The target is a DUF402 domain-containing protein from Actinomycetes.

Target sequence: MAPPTTTLLRYLYPDGRVQAALPLRMVEAPAGVVAGWLSSGSEIAYWATTEGEDPRAVPLDSRFHQHLTTAQRAWTGGSVLRVIPLAEPWQVLHFWNADGTFAGWYVNLESEKRRDRLGLVAVDWHLDVLISADFEAEWKDEDEAAAAVKTEYLRDEDLDHARRTGEAIMADPRSFIDALGRWDVTHSPAVSEPALTLPVGWDVL

Starting nanobody, numbered sequentially rather than by an antibody scheme: QVQLVESGGGLVQVGGSLRLSCVVSGSFFSDANMGWYRQAPGKRREMVADITYGGTTKYAGSVKGRFTISRDNAKKTSYLQMNNVKPEDTGVYYCRLVFFVRYWGQGTQVTVSS

Modelled complex:
């Protein structure tokens, strides 16, 4: 019997250092799509201040002026299914409530994914679309994205691409989700999903 | 688990002021947006005010200039300062937190009397 297949999703800082590293337990997916679970309690790496704090605890007008690093921590948000079309400027996180009902979709606007020795690499565009289970959509983090461009942390053309992408999604969220596939119906978090760990070399490209 | 606890509701005279508070406990708060919605009898729940983690605010037209939303990220709290209240401000006020998904408080009653 083959062991469970895992992969690593990494995001990069503008200077090429690892910003985040998220281990995923893969599930079957169509060609050109990676789908996988980030289990509750899994070891992740995520962007941090030099003191190890969440950068979002820093006021927005100074958040992107500071030197940022990466710190290991546990994923505490419950098990999340990520569906990642490699050639699209987005991926979709699927969330469930504690009672097992579907809670909604979080569309992360991001670069196309590049494959590497540990899995996938992308650049986060700091702008997101939330879609509720009843298909109502709204922006998230518009002010953060604007601040990132203002400080040249994020390229203006990437933010423009993210906005056009999000606008198209928000124009017809139901059609977007139908085209992605109804992963919210066909999948659910397992009762006892084992936590994942970071692979050796997660911090080196 | 995320919990939202509203306080500060009650009876207030027309033209008076009231301050609502919502304390978030439990999970990671740092990138969450917060807001206040209200529901009057026989009406649907409507947005009153929203504030992003970075401090950007939005208001319903019916409350702009009278209500102010603010947040204290260190205390994981949002506030709705309600000034010059009108009878149409009567309703149940709900705290909203938007993280990866939306969370709601149980609501606090505000009643504006003449």

No binding was measured, and every structure and outcome described here is a computed prediction.

The first variant pairs Y53K in CDR2 with F100I in CDR3. The binder's Y53 lies against target R56 and A57, hydrogen bonding to the R56 backbone, while F100 sits among target W75, L93, F95 and Y106. The pair is likely a major setback. No reliable pose emerges, so the loss cannot be pinned on either replacement, and the starting design remains the incumbent.

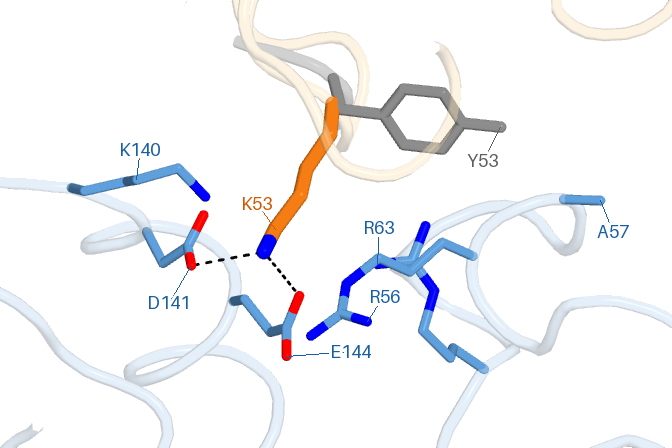
Y53K near target R56, A57, D141 and E144, with the old side chain in gray, the new one in orange and target residues in blue. Dashes in these pictures mark polar contacts in a single prediction; the description keeps to bonds found in a majority of the models.

Next come T52Y and F99G. The binder's T52 hydrogen bonds to target D143, and F99 only grazes target Y106, L130 and K140. Next to the incumbent, this variant is predicted to bind about equally well, and it is not kept. Y52 touches D143 without the hydrogen bond, and binder S30 loses its bond to target D54. Binder F29, however, settles against target Y46 and W75, which may compensate.

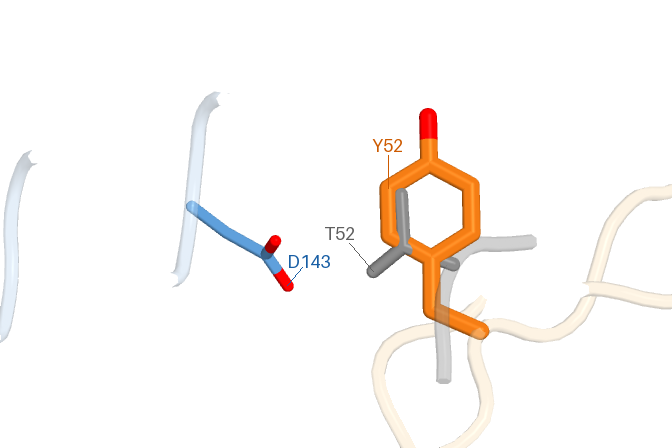
T52Y beside target D143.

Y53W alone enlarges the ring that rests on target R56 and A57. Swap it in and the binder ends up weaker in the prediction. The indole reaches target R56, L60 and R63, and binder V98 picks up target L130, but the backbone hydrogen bond is gone. Extra surface apparently does not repay that loss.

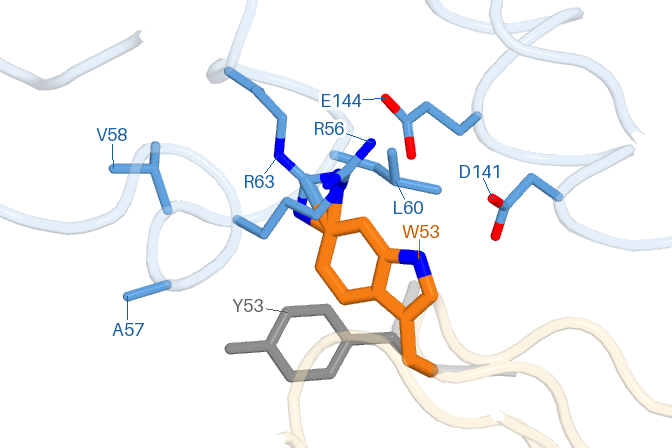
Y53W with target R56, A57, L60 and R63.

F100Y adds a hydroxyl to the ring nestled among target W75, L93, F95 and Y106. By the model's reckoning, this variant is a stronger binder, and it becomes the incumbent. Tyrosine keeps the same neighbors, its ring well suited to these aromatic and aliphatic strand residues. No new hydrogen bond appears, so the contacts do not explain the gain.

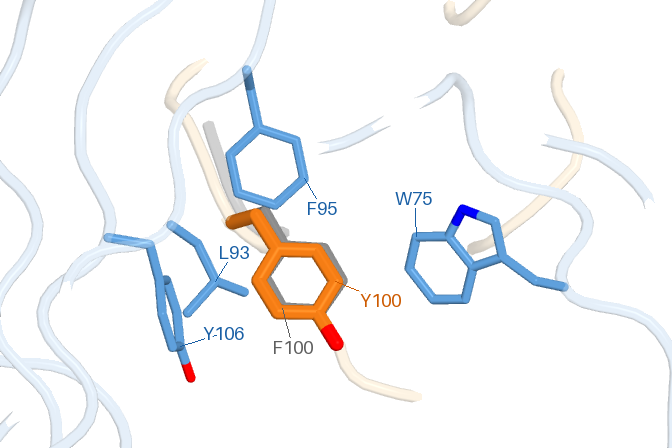
F100Y among target W75, L93, F95 and Y106.

D31S and Y53R follow. In the incumbent, CDR1's D31 forms a salt bridge with target R56 and a backbone hydrogen bond with K140, while Y53 bonds to the backbone of target R56 and A57. The predicted takeaway is that binding deteriorates sharply. The model cannot place this binder with confidence. Removing an acid and adding a base beside R56 may be electrostatically costly, though the two effects are not separated.

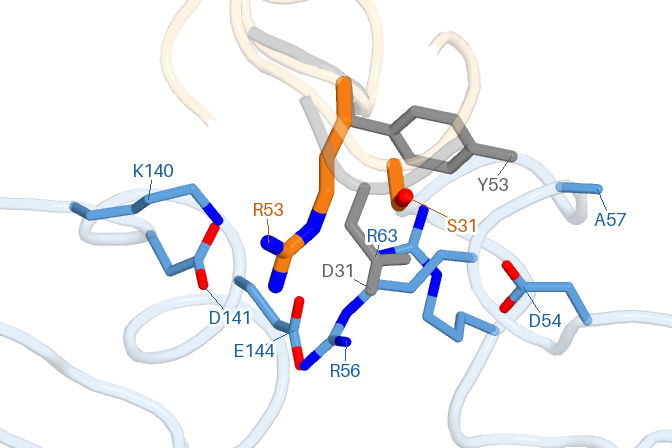
Y53R and D31S, laid onto the earlier design's pose, near target D54, R56, K140 and D141.

Another variant combines Y53R with F99W, replacing the tyrosine on target R56 and A57 and the phenylalanine that skims Y106, L130 and K140. Set against the incumbent, it is a stronger predicted binder, and both replacements carry forward. R53 forms salt bridges with target D141 and E144, despite the like charges of R56 and K140 nearby. W99 lies against target W75 and G77, and binder V98 meets K140, while CDR1 gives up some contacts. Either replacement could be responsible, but arginine is evidently acceptable at 53 in this setting.

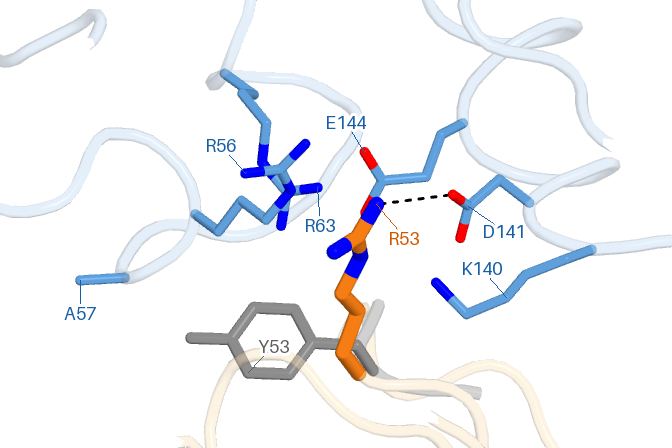
Y53R with target R56, K140, D141 and E144.

Then come G54S and R102I. The binder's G54 hardly reaches target L60, R63, D143 and E144, whereas R102 has a salt bridge to target E138 and hydrogen bonds to S132 and the E136 backbone. Together they are likely an improvement, and this becomes the incumbent. S54 touches L60 and hydrogen bonds to R63 and E144, its hydroxyl able both to donate and to accept. I102 trades the polar network for hydrophobic contact with target L130. The serine may be paying for the arginine's loss, or both may help.

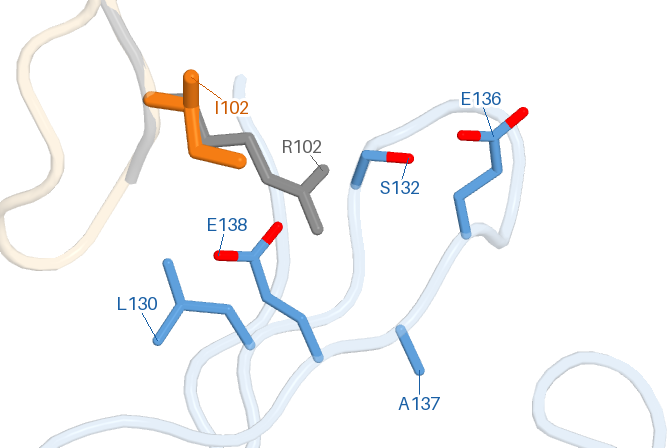
R102I with target L130, S132, E136 and E138.

S30L and V101L change a binder serine that now has no stable partner and a valine resting on target F95 and A103. Compared with the incumbent, the variant is expected to bind worse. L30 finds no partner either, and L101 keeps the valine's neighbors. The contacts offer no clear cause, though leucine may fit this spot less neatly.

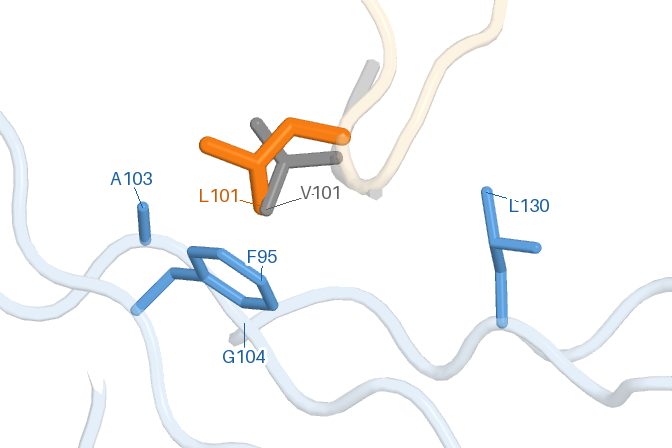
V101L near target F95, A103 and G104.

D31Y and R53S remove the binder aspartate now close to target D54 and the arginine that bridges to D141 and E144. With these swapped in, the modelled binder ends up far weaker and has no dependable pose. Serine is too short and uncharged to replace those salt bridges, but the bulky Y31 may share the blame.

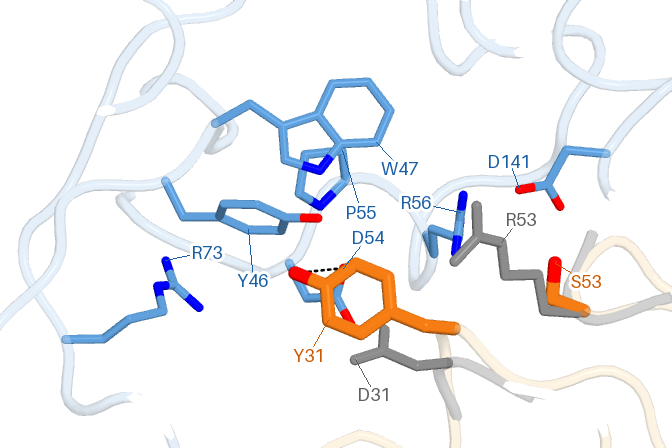
D31Y and R53S, with target D54, R56 and D141.

T56N is tried with V101L. The binder's T56 hydrogen bonds to target D143, and V101 still rests on F95 and A103. The model reckons this a weaker binder than the incumbent. N56 preserves the hydrogen bond, and L101 even adds target G104. Both variants carrying V101L have fallen back, which casts suspicion on the leucine without isolating it.

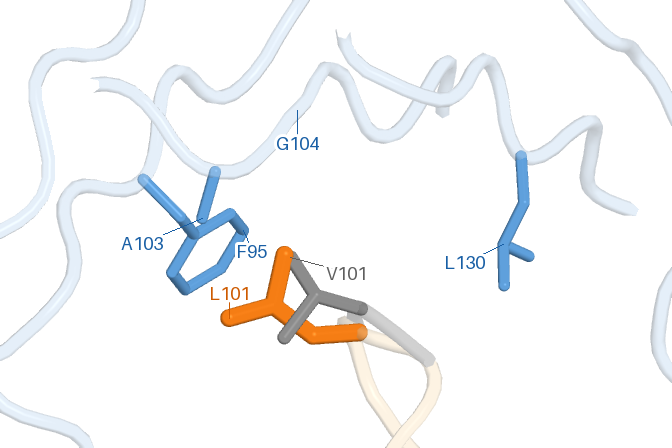
V101L beside target F95, A103, G104 and L130.

R53G and Y100N shrink the arginine paired with target D141 and E144 and the tyrosine among W75, L93, F95 and Y106. Here the computed binding deteriorates severely. G53 holds nothing, N100 keeps only F95, and the pose shifts, breaking the contacts of binder S54 with target R63 and E144 and of I102 with L130. Stripping both loops of a large side chain probably leaves too little to hold the orientation.

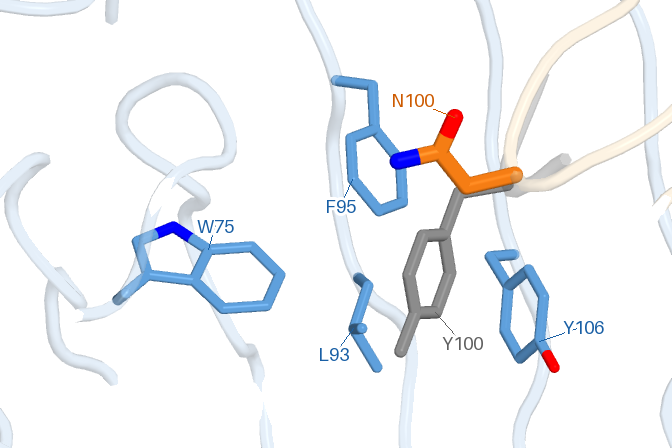
Y100N among target W75, L93, F95 and Y106.

R53Y, S54N and Y100F alter that same arginine and tyrosine, plus the serine bonded to target R63 and E144. Against the incumbent, the variant is a roughly equivalent binder in the prediction, and is not adopted. Y53 stays on target R56 without the salt bridges, N54 hydrogen bonds to R63 and D143, and F100 retains the tyrosine's neighbors. The bridges from 53 thus seem dispensable here, perhaps because asparagine compensates.

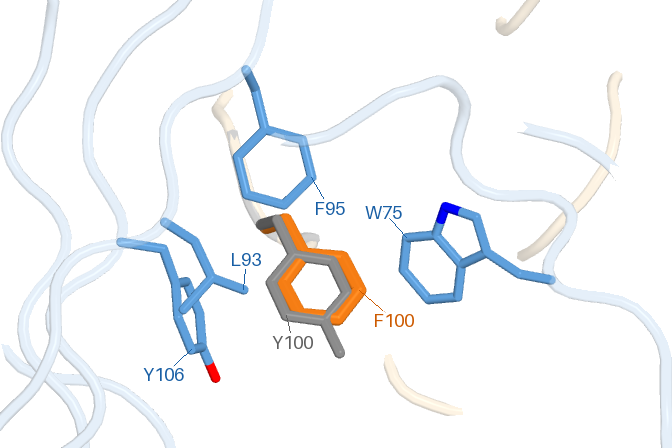
Y100F with target W75, L93, F95 and Y106.

T52K and R96N replace the binder's threonine on target D143 and the CDR3 arginine that forms a salt bridge with E138. This is likely a severe setback, and no credible pose results. Since position 52 accepted tyrosine earlier, losing the E138 bridge is a plausible cause, although lysine may bring its own problems.

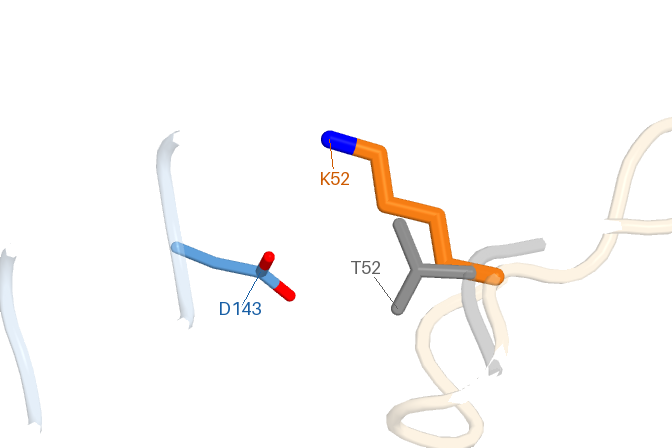
T52K beside target D143.

N33D changes a CDR1 asparagine that only brushes target K140 and D141. The variant is predicted to bind about as well as the incumbent, which stays. D33 sits near the like charge of D141, a repulsion that the neighboring K140 may offset.

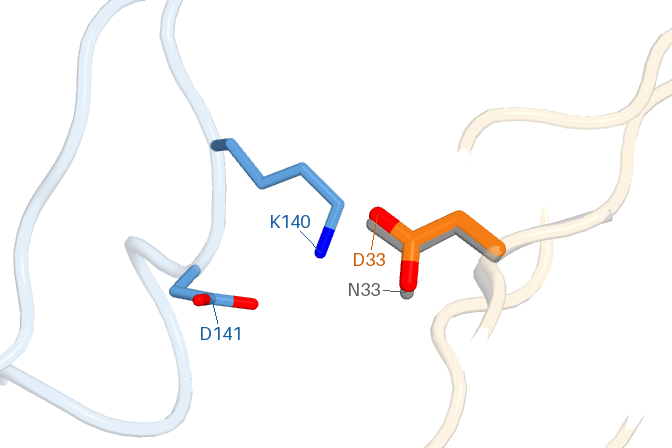
N33D near target K140 and D141.

The next variant joins A32S, N33D and T57I. Binder A32 and T57 have no consistent target contact, and N33 lies at the edge of K140 and D141. Make these swaps and the binder ends up stronger in the model, so all three are kept. S32 and I57 still make no lasting contact, and D33 remains near D141, but binder W99 gains target F95. As N33D alone was neutral, the benefit probably involves A32S or T57I, perhaps through loop shape.

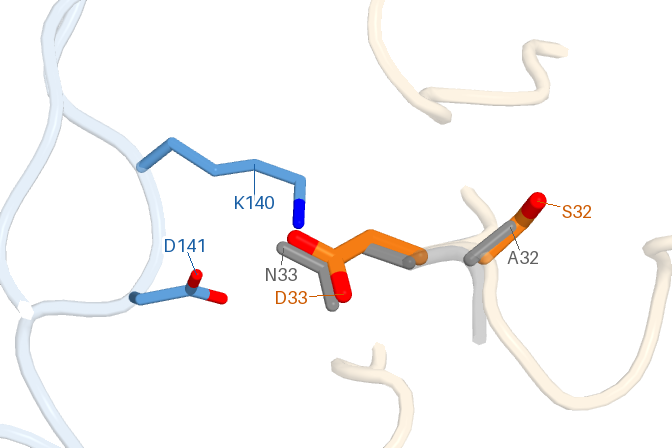
N33D and A32S, with target K140 and D141.

T56Y and Y100F replace the binder threonine bonded to target D143 and the tyrosine among W75, L93, F95 and Y106. By the model's reckoning this is a weaker binder than the incumbent. Y56 scarcely reaches D143, binder T52 loses its packing there, and S54 loses its bond to target E144. F100 keeps its neighbors. The bulky Y56 seems to unsettle CDR2, though undoing the favorable F100Y may also cost something.

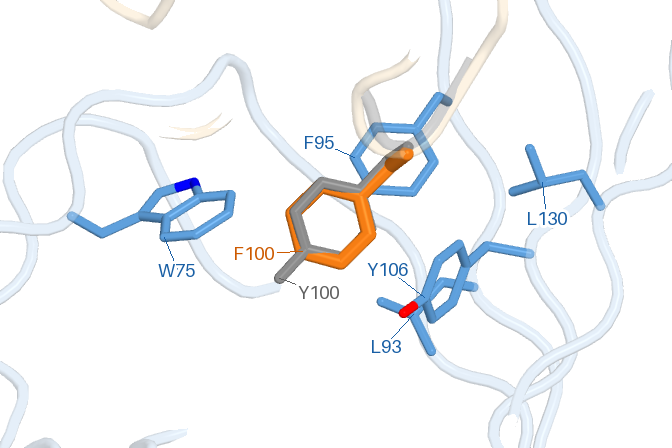
Y100F near target W75, L93, F95, Y106 and L130.

The best design overall carries A32S, N33D, Y53R, G54S, T57I, F99W, F100Y and R102I. It has a confidently modelled interface and is predicted to bind far better than the start.

Final sequence: QVQLVESGGGLVQVGGSLRLSCVVSGSFFSDSDMGWYRQAPGKRREMVADITRSGTIKYAGSVKGRFTISRDNAKKTSYLQMNNVKPEDTGVYYCRLVWYVIYWGQGTQVTVSS

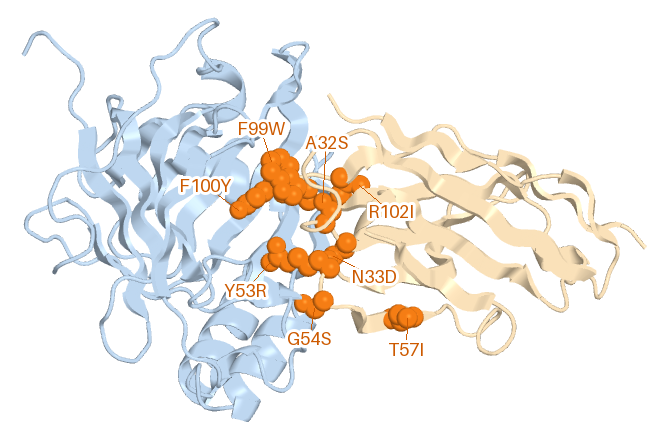
The final complex, with the target in pale blue, the binder in pale orange and the side chains that differ from the start as orange spheres.

For this target, the predictions favor hydrophobic CDR3 side chains on the strand surface around W75, L93, F95, Y106 and L130. That means an aromatic at binder position 100, preferably tyrosine, with W99, V101 and I102 alongside and R96 paired with target E138. On the charged, helical side they favor compact polar residues in CDR2: threonines at 52 and 56 for target D143, and serine or asparagine at 54 for R63 and the nearby acids. Binder position 53 does best with arginine reaching target D141 and E144, or tyrosine lying on R56.

The predictions disfavor tryptophan at 53. On the weaker evidence of combined replacements, they also argue against very small residues at 53, nonaromatic ones at 100, leucine at 101, tyrosine at 56, lysine at 52 or 53, and giving up the binder's D31 or R96.